The starting design is a nanobody directed at 2-amino-4-hydroxy-6-hydroxymethyldihydropteridine pyrophosphokinase, an enzyme of folate synthesis. Every structure and outcome here is a computed prediction, untested by experiment.

Target sequence: MIHTAYIALGSNLGDRQANLLDAIARIGGLGGVKRVSSWYETEPVEMTDQPWFVNAALELSTNLEPIALLRGLLRVEQAMGRHREIPKGPRNIDLDLLLFDNEVINTPELTLPHPEMHNRGFVLAPLAEIAPDAVHPLLRKTASTLLETLIDPAEVRRVPPSVE

Starting nanobody: QVQLVESGGGLVQAGGSLRLSCAASGFSYRIGVMGWYRQAPGKQRELVAAIVSDDVKYYADFVKGRFTISRGNAKNTVYLQMNSLSVEDTAVYYCATYEVADGGVDPTKYWGQGTQVTVSS

Predicted complex (target, then binder):
């Protein structure tokens, strides 16, 4: 059976866009990549001296079950972190499973919808670009509505295409 | 066996244009990410442009505004339109693609043989 999943991607270390491309290529082993958002730059909110993040959202068509997909995403993160050879070091990639069809899951290993997605402009902006009508099954609101009503995010800006 | 065949290189005067083509064959999976790299004499191979989809592309800083990457309708062909060429663009240009086995997370990168681009002043 084919499922639709939405995944958030982020990087704030090294060549951030190259890291996101690398992750997208690897995610292709977990299903068919259907949509990828523009790149977004996001102001870090906690630490004064961190580089800005580059964020994106991705739509995946997959025959994997939700926990298998989550474990696949963790393997992508591990493979990319292992190439950096830094124990406990900074992460060059963060991958979050946001939505999987209309599933609501609350287990120790997996919470769907992602428990913080509705509070994060850096998630909602790219998600609303590619899937404005995707419904948060608990809040019963679309991604576009969640973005419109979000009250205070760090600054999030779309990175324009490189050419006009 | 996986094969990538580049074409479209050659000699061009500064300010001119070339269009490179790369045809891919022999894959057992769909191709997700394709790109162009270049290598000038004495330098390391560097990424020029990459494409995931018609809407998602990457360009190195040095090529912004001059080059355009695109895919053919069959998705097994990638193009690099190069405009406003300068002598610094002289290099061998390589097509590359990634293949990731179903259920895997480690890409295998495949390279073409390269096509020479020479820009004369």
């Amino acid at each position: 059976m084919i499922h639709t999943a939405y995944i958030a991607l982020g990087s704030n270390l090294g060549d951030r866009q190259a890291n996101l491309l690398d992750a997208i290529a690897r995610i292709g082993g977990l299903g068919g990549v259907k949509r990828v958002s523009s790149w977004y730059e996001t102001e870090p909110v906690e630490m004064t001296d961190q580089p800005w993040f580059v964020n994106a959202a991705l739509e995946l068509s997959t025959n994997l079950e939700p926990i298998a997909l989550l474990r696949g995403l963790l393997r992508v993160e591990q493979a990319m972190g292992r190439h950096r050879e830094i124990p406990k070091g900074p992460r060059n990639i963060d991958l979050d499973l946001l939505l999987f069809d209309n599933e609501v899951i609350n287990t120790p290993e997996l919470t769907l919808p992602h428990p913080e997605m509705h509070n994060r402009g850096f998630v909602l902006a790219p998600l609303a670009e590619i899937a404005p009508d995707a419904v948060h099954p608990l809040l019963r609101k679309t991604a576009s509505t969640l973005l419109e009503t979000l009250i205070d995010p760090a600054e999030v800006r779309r990175v324009p295409p490189s050419v006009e | 066996q996986v094969q990538l065949v580049e074409s479209g290189g050659g000699l061009v005067q500064a300010g001119g244009s070339l269009r490179l083509s790369c045809a891919a064959s022999g894959f057992s999976y769909r191709i997700g990410v394709m790109g162009w790299y270049r290598q000038a004499p004495g330098k390391q191979r560097e990424l020029v442009a990459a494409i995931v989809s018609d809407d998602v592309k990457y360009y190195a800083d040095f090529v912004k505004g001059r080059f355009t990457i695109s895919r053919g309708n069959a998705k097994n062909t990638v193009y690099l339109q190069m405009n406003s060429l300068s002598v610094e663009d002289t290099a061998v240009y390589y097509c590359a693609t990634y293949e990731v086995a179903d259920g895997g997370v480690d890409p295998t990168k495949y390279w073409g043989q390269g096509t020479q681009v020479t820009v004369s002043s």

Numbering is sequential along each chain rather than by antibody convention. The nanobody straddles the target helix running from Gln17 to Leu30. CDR2 lies to one side, against target Leu21, Val36 and Trp39. CDR1 meets the end of the helix, and CDR3 wraps around target Arg26 to reach Arg75 and Val76 on a neighboring helix. Each variant is made from, and compared with, the best design so far, called the parent.

## Variant 1: positions 98 and 103

This variant has serine in place of Tyr98, which rests on target Ala25, and isoleucine in place of Gly103, whose backbone hydrogen-bonds to target Gly29 and Arg75. Predicted binding is weaker, and no reliable pose emerges. A branched side chain may strain the loop at 103, but either edit could be responsible.

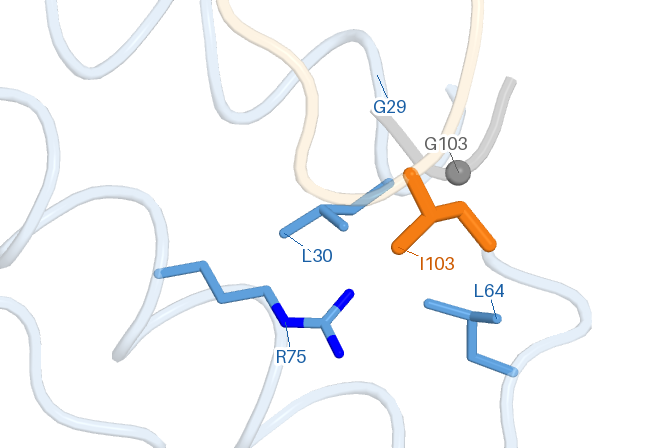
Isoleucine in place of Gly103 near target Gly29 and Arg75, with the old residue gray, the new orange and the target blue. The close-ups each come from a single predicted structure, whose polar contacts are dashed; a bond that most other predictions lack is treated as absent in the text.

## Variant 2: positions 30 and 107

Phenylalanine goes in place of Arg30, which hydrogen-bonds to the target backbone at Gly28 and Gly31, and aspartate in place of Pro107, which leans on target Arg26. The calculation disfavors the pair and cannot place the binder with confidence. Phenylalanine cannot donate arginine's hydrogen bonds, and aspartate lacks proline's rigidity; either loss might matter.

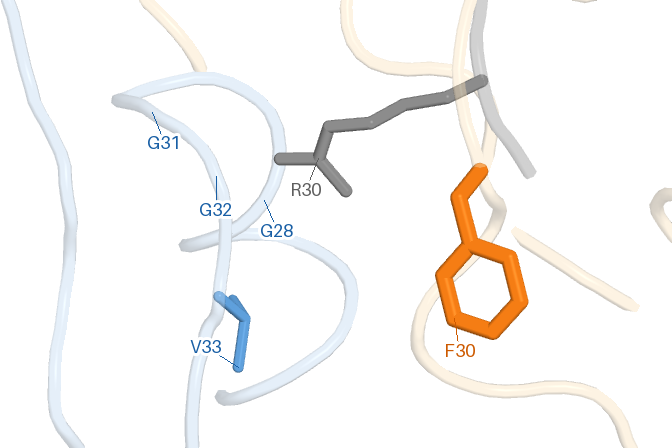
Phenylalanine in place of Arg30, beside target Gly28 and Gly31.

## Variant 3: positions 54 and 104

Here isoleucine stands in place of Asp54, which has no consistent target contact, and tyrosine in place of Gly104, which grazes target Arg26, Gly29 and Leu30. Predicted affinity rises, and this becomes the parent. Neither new side chain makes a firm contact, so the effect may be indirect. Binder Leu47 now meets target Leu21 and binder Tyr58 hydrogen-bonds to the backbone of target Ser37, while some other contacts lapse.

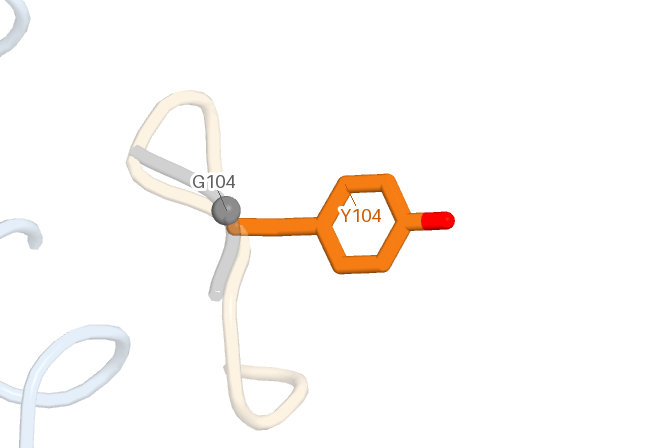
Tyrosine in place of binder Gly104.

## Variant 4: positions 98 and 105

The edits are leucine in place of Tyr98, now hydrogen-bonded to target Asp22, and tyrosine in place of Val105, which nestles against target Leu30, Arg75 and Val76. Predicted affinity falls sharply, leaving no dependable pose. Leucine's inability to bond with Asp22 may contribute, though the two edits cannot be separated.

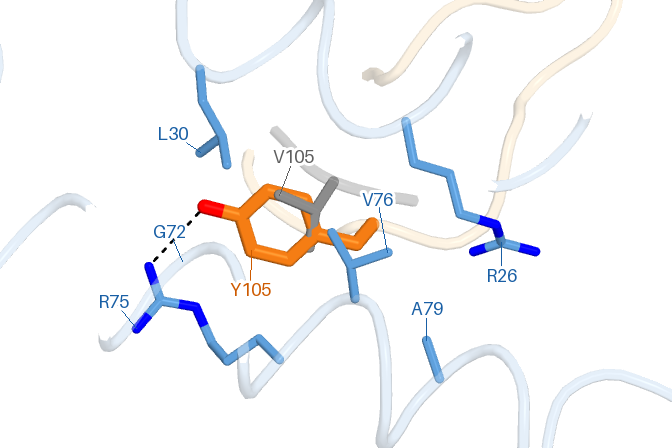
Tyrosine in place of Val105, among target Leu30, Arg75 and Val76.

## Variant 5: positions 58 and 102

Methionine goes in place of Tyr58, which contacts target Leu21, Ser37 and Trp39, and histidine in place of Asp102, which skims target Gly28 and Gly29. The variant is disfavored by the calculation. His102 stays peripheral, while Met58 keeps only Trp39, suggesting that the lost packing and hydrogen bond matter.

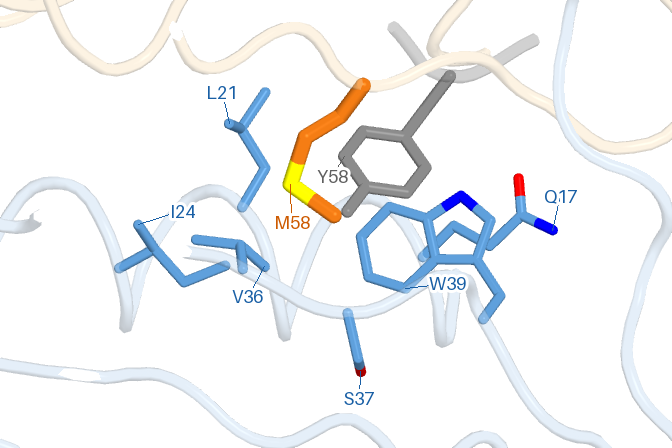
Methionine in place of Tyr58, with target Leu21, Ser37 and Trp39.

## Variant 6: positions 56 and 103

This one carries glutamate in place of Val56, which touches target Val36, and serine in place of Gly103, the backbone partner of target Gly29. Predicted binding is much weaker, and the pose is uncertain. A charge beside a hydrophobic residue and the loss of glycine's flexibility are both plausible causes.

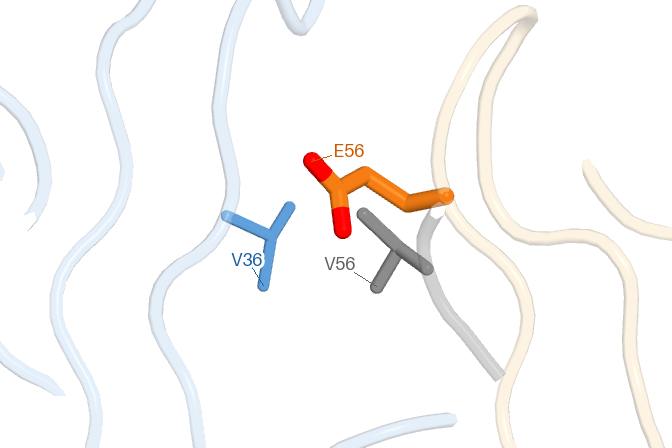
Glutamate in place of Val56, next to target Val36.

## Variant 7: positions 106 and 107

Glutamate in place of Asp106 and valine in place of Pro107 alter two partners of target Arg26, one salt-bridged to it and one lying against it. Predicted affinity holds about level, and the parent stays. Both interactions survive, so charge and nonpolar contact seem to count for more than exact shape here.

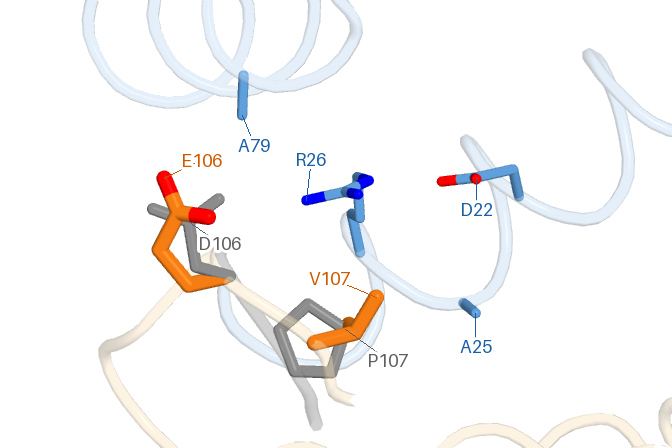
Glutamate in place of Asp106 and valine in place of Pro107, around target Arg26.

## Variant 8: positions 98 and 104

Arginine goes in place of Tyr98, which contacts target Asp22 and Ala25, and aspartate in place of Tyr104, which brushes target Arg26 and Gly29. The calculation shows no clear preference, so neither edit is kept. Arg98 forms a salt bridge with Asp22 but also approaches the positive Arg26, and these effects may cancel.

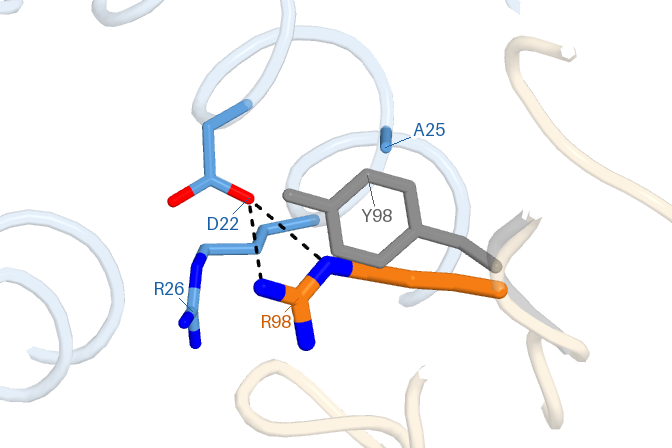
Arginine in place of Tyr98, with target Asp22, Ala25 and Arg26.

## Variant 9: positions 98 and 101

Arginine in place of Tyr98, the partner of target Asp22, now comes with arginine in place of Ala101, which scarcely reaches target Gly29. This is strongly disfavored, with no trustworthy pose. Since Arg98 is tolerated in variant 8, suspicion falls on position 101 or on the loop's added positive charge.

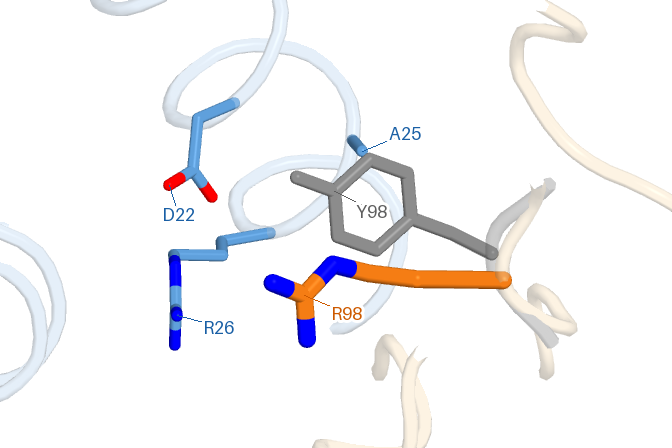
Arginine in place of Tyr98, laid onto the parent's pose near target Asp22 and Arg26.

## Variant 10: position 58

The only edit is glutamate in place of Tyr58, which lies against target Leu21 and Trp39 and bonds to the Ser37 backbone. Predicted affinity falls. Like methionine, glutamate retains just Trp39, and binder Tyr98 also loses its bond to target Asp22. The site appears to suit a ring bearing a hydroxyl.

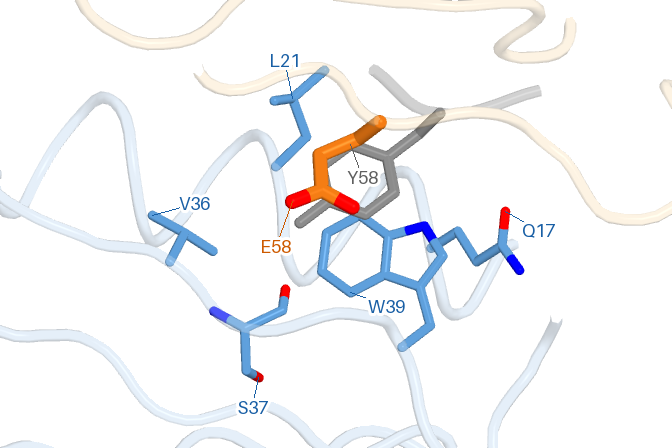
Glutamate in place of Tyr58, with target Leu21, Ser37 and Trp39.

## Variant 11: position 52

Leucine goes in place of Val52, which touches target Ile24. Predicted binding is much stronger, making this the new parent. Leu52 reaches both Ile24 and Val36 of the target, and binder Ile54 settles against target Arg35. The extra carbon probably fills this hydrophobic patch more completely.

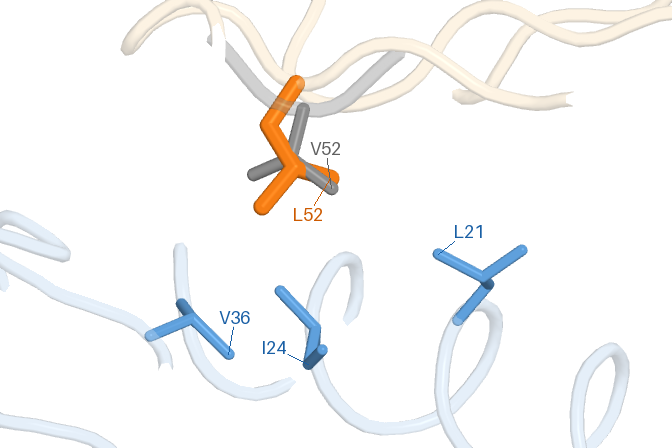
Leucine in place of Val52, facing target Leu21, Ile24 and Val36.

## Variant 12: position 105

Tryptophan stands in place of Val105, which contacts target Leu30, Arg75 and Val76 and bonds through its backbone to target Arg26. Predicted binding is essentially unchanged, and valine stays. The indole lies on target Arg75 and Ala79, perhaps making up for the other lost contacts. Bulk alone is therefore unlikely to explain variant 4.

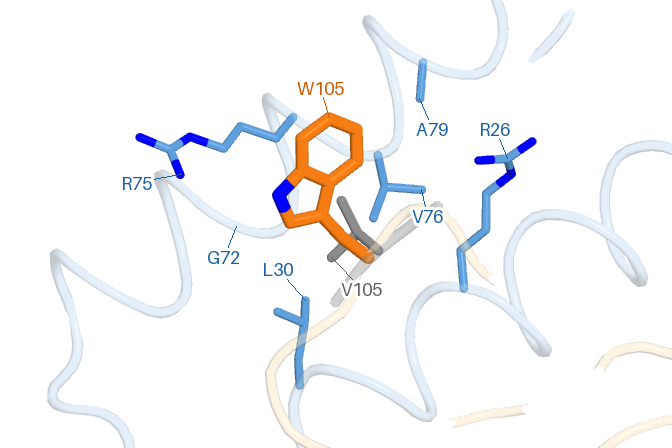
Tryptophan in place of Val105, near target Arg26, Arg75 and Ala79.

## Variant 13: positions 98 and 101

This variant pairs arginine in place of Tyr98, which sits on target Asp22 and Ala25, with serine in place of Ala101, at the fringe of target Gly29. Predicted affinity drops steeply, and the pose is unresolved. Serine is neutral, so charge at 101 cannot explain both this and variant 9. Ala101 may support the loop's shape, or Arg98 may need the compensating Asp104 of variant 8.

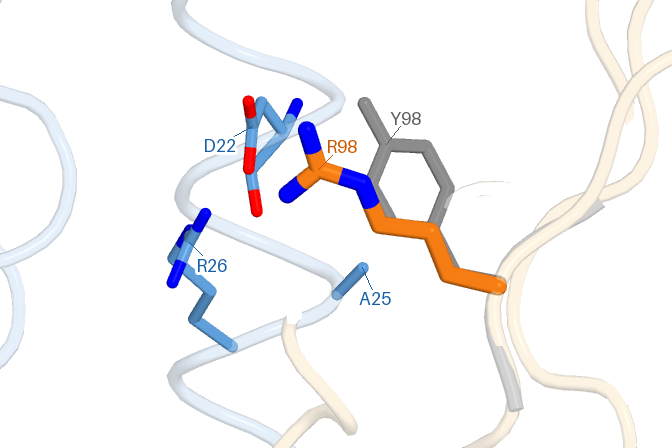
Arginine in place of Tyr98, overlaid on the parent's pose by target Asp22, Ala25 and Arg26.

## Variant 14: position 59

Asparagine goes in place of Tyr59, which touches target Ser162 and makes a backbone hydrogen bond to target Gln17. Predicted affinity hardly moves, and the parent is retained. Asn59 only grazes those residues, suggesting that these contacts contribute little.

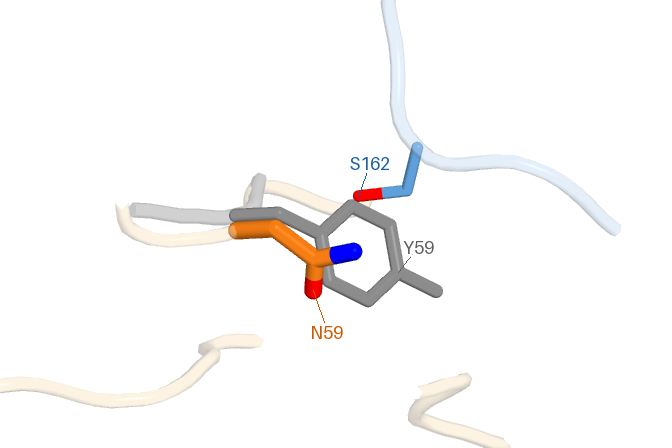
Asparagine in place of Tyr59, beside target Ser162.

## Variant 15: positions 32 and 104

The edits are isoleucine in place of Gly32, which has no lasting target contact, and aspartate in place of Tyr104, lightly touching target Arg26 and Gly29. The calculation favors the pair, and both are carried forward. Ile32 rests on target Gly28, Asp104 stays marginal, and binder Asp106 gains contact with target Ala79. The added packing may help, but neither edit is tested alone.

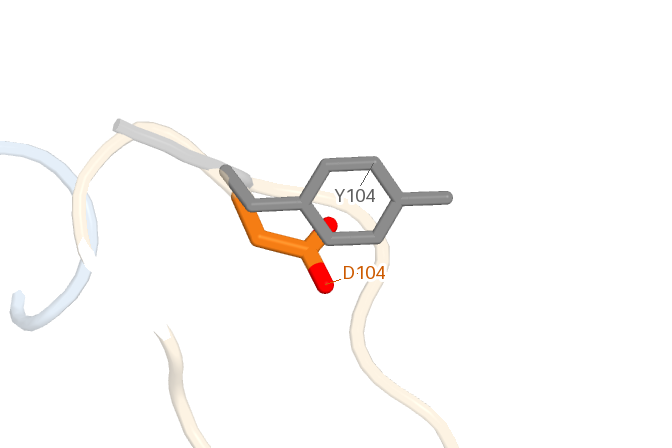
Aspartate in place of binder Tyr104.

## Variant 16: position 52

Phenylalanine goes in place of Leu52, which now rests on target Val36. Predicted binding is far weaker. The ring meets target Leu21 and Ile24 instead, and binder Val33 loses contact with target Ala25. Phenylalanine is probably too large or rigid to sit as leucine does.

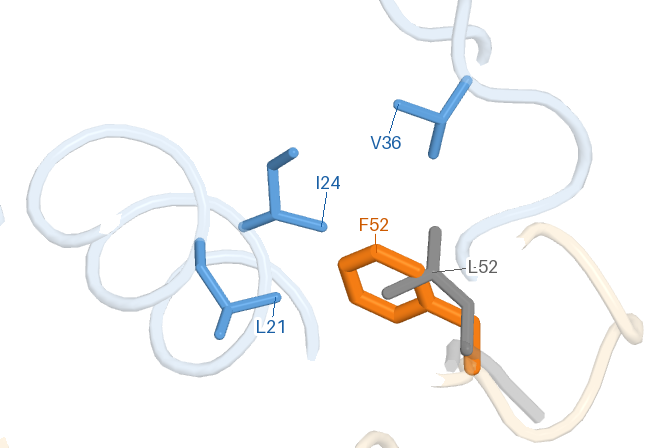
Phenylalanine in place of Leu52, facing target Leu21, Ile24 and Val36.

## What the predictions favor

The best design is variant 15, with much stronger predicted binding than the start. It carries Ile32, Leu52, Ile54 and Asp104.

Final nanobody: QVQLVESGGGLVQAGGSLRLSCAASGFSYRIIVMGWYRQAPGKQRELVAAILSIDVKYYADFVKGRFTISRGNAKNTVYLQMNSLSVEDTAVYYCATYEVADGDVDPTKYWGQGTQVTVSS

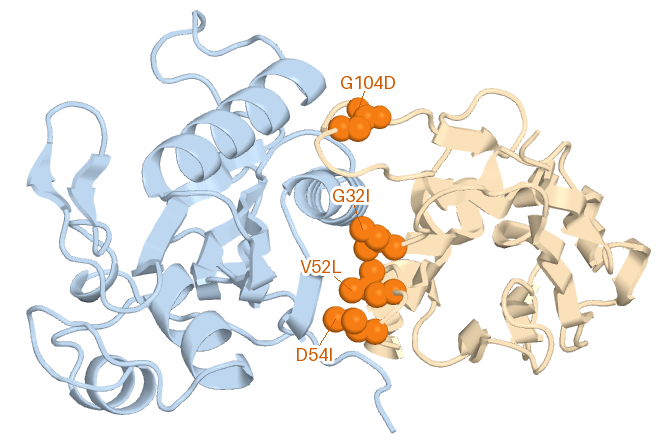
The final complex, with the target pale blue, the binder pale orange and side chains that differ from the start as orange spheres.

The clearest preferences lie in CDR2. The predictions favor a medium-sized aliphatic side chain at binder position 52, against target Val36, with leucine well ahead of valine and phenylalanine. At 58 they favor tyrosine, which covers target Leu21 and Trp39 while bonding to the Ser37 backbone.

Around target Arg26 there is more latitude: either acid serves at binder position 106, proline or valine at 107, and valine or tryptophan at 105. Isoleucines at 32 and 54 add packing at the edges, though each is favored only as part of a pair.

On the less certain evidence of paired edits, the predictions also favor keeping binder Arg30 and Gly103 for their bonds to the end of the helix, Tyr98 opposite target Asp22, and Ala101 within the loop. They argue against glutamate at 58, and possibly at 56, where the target surface is largely hydrophobic.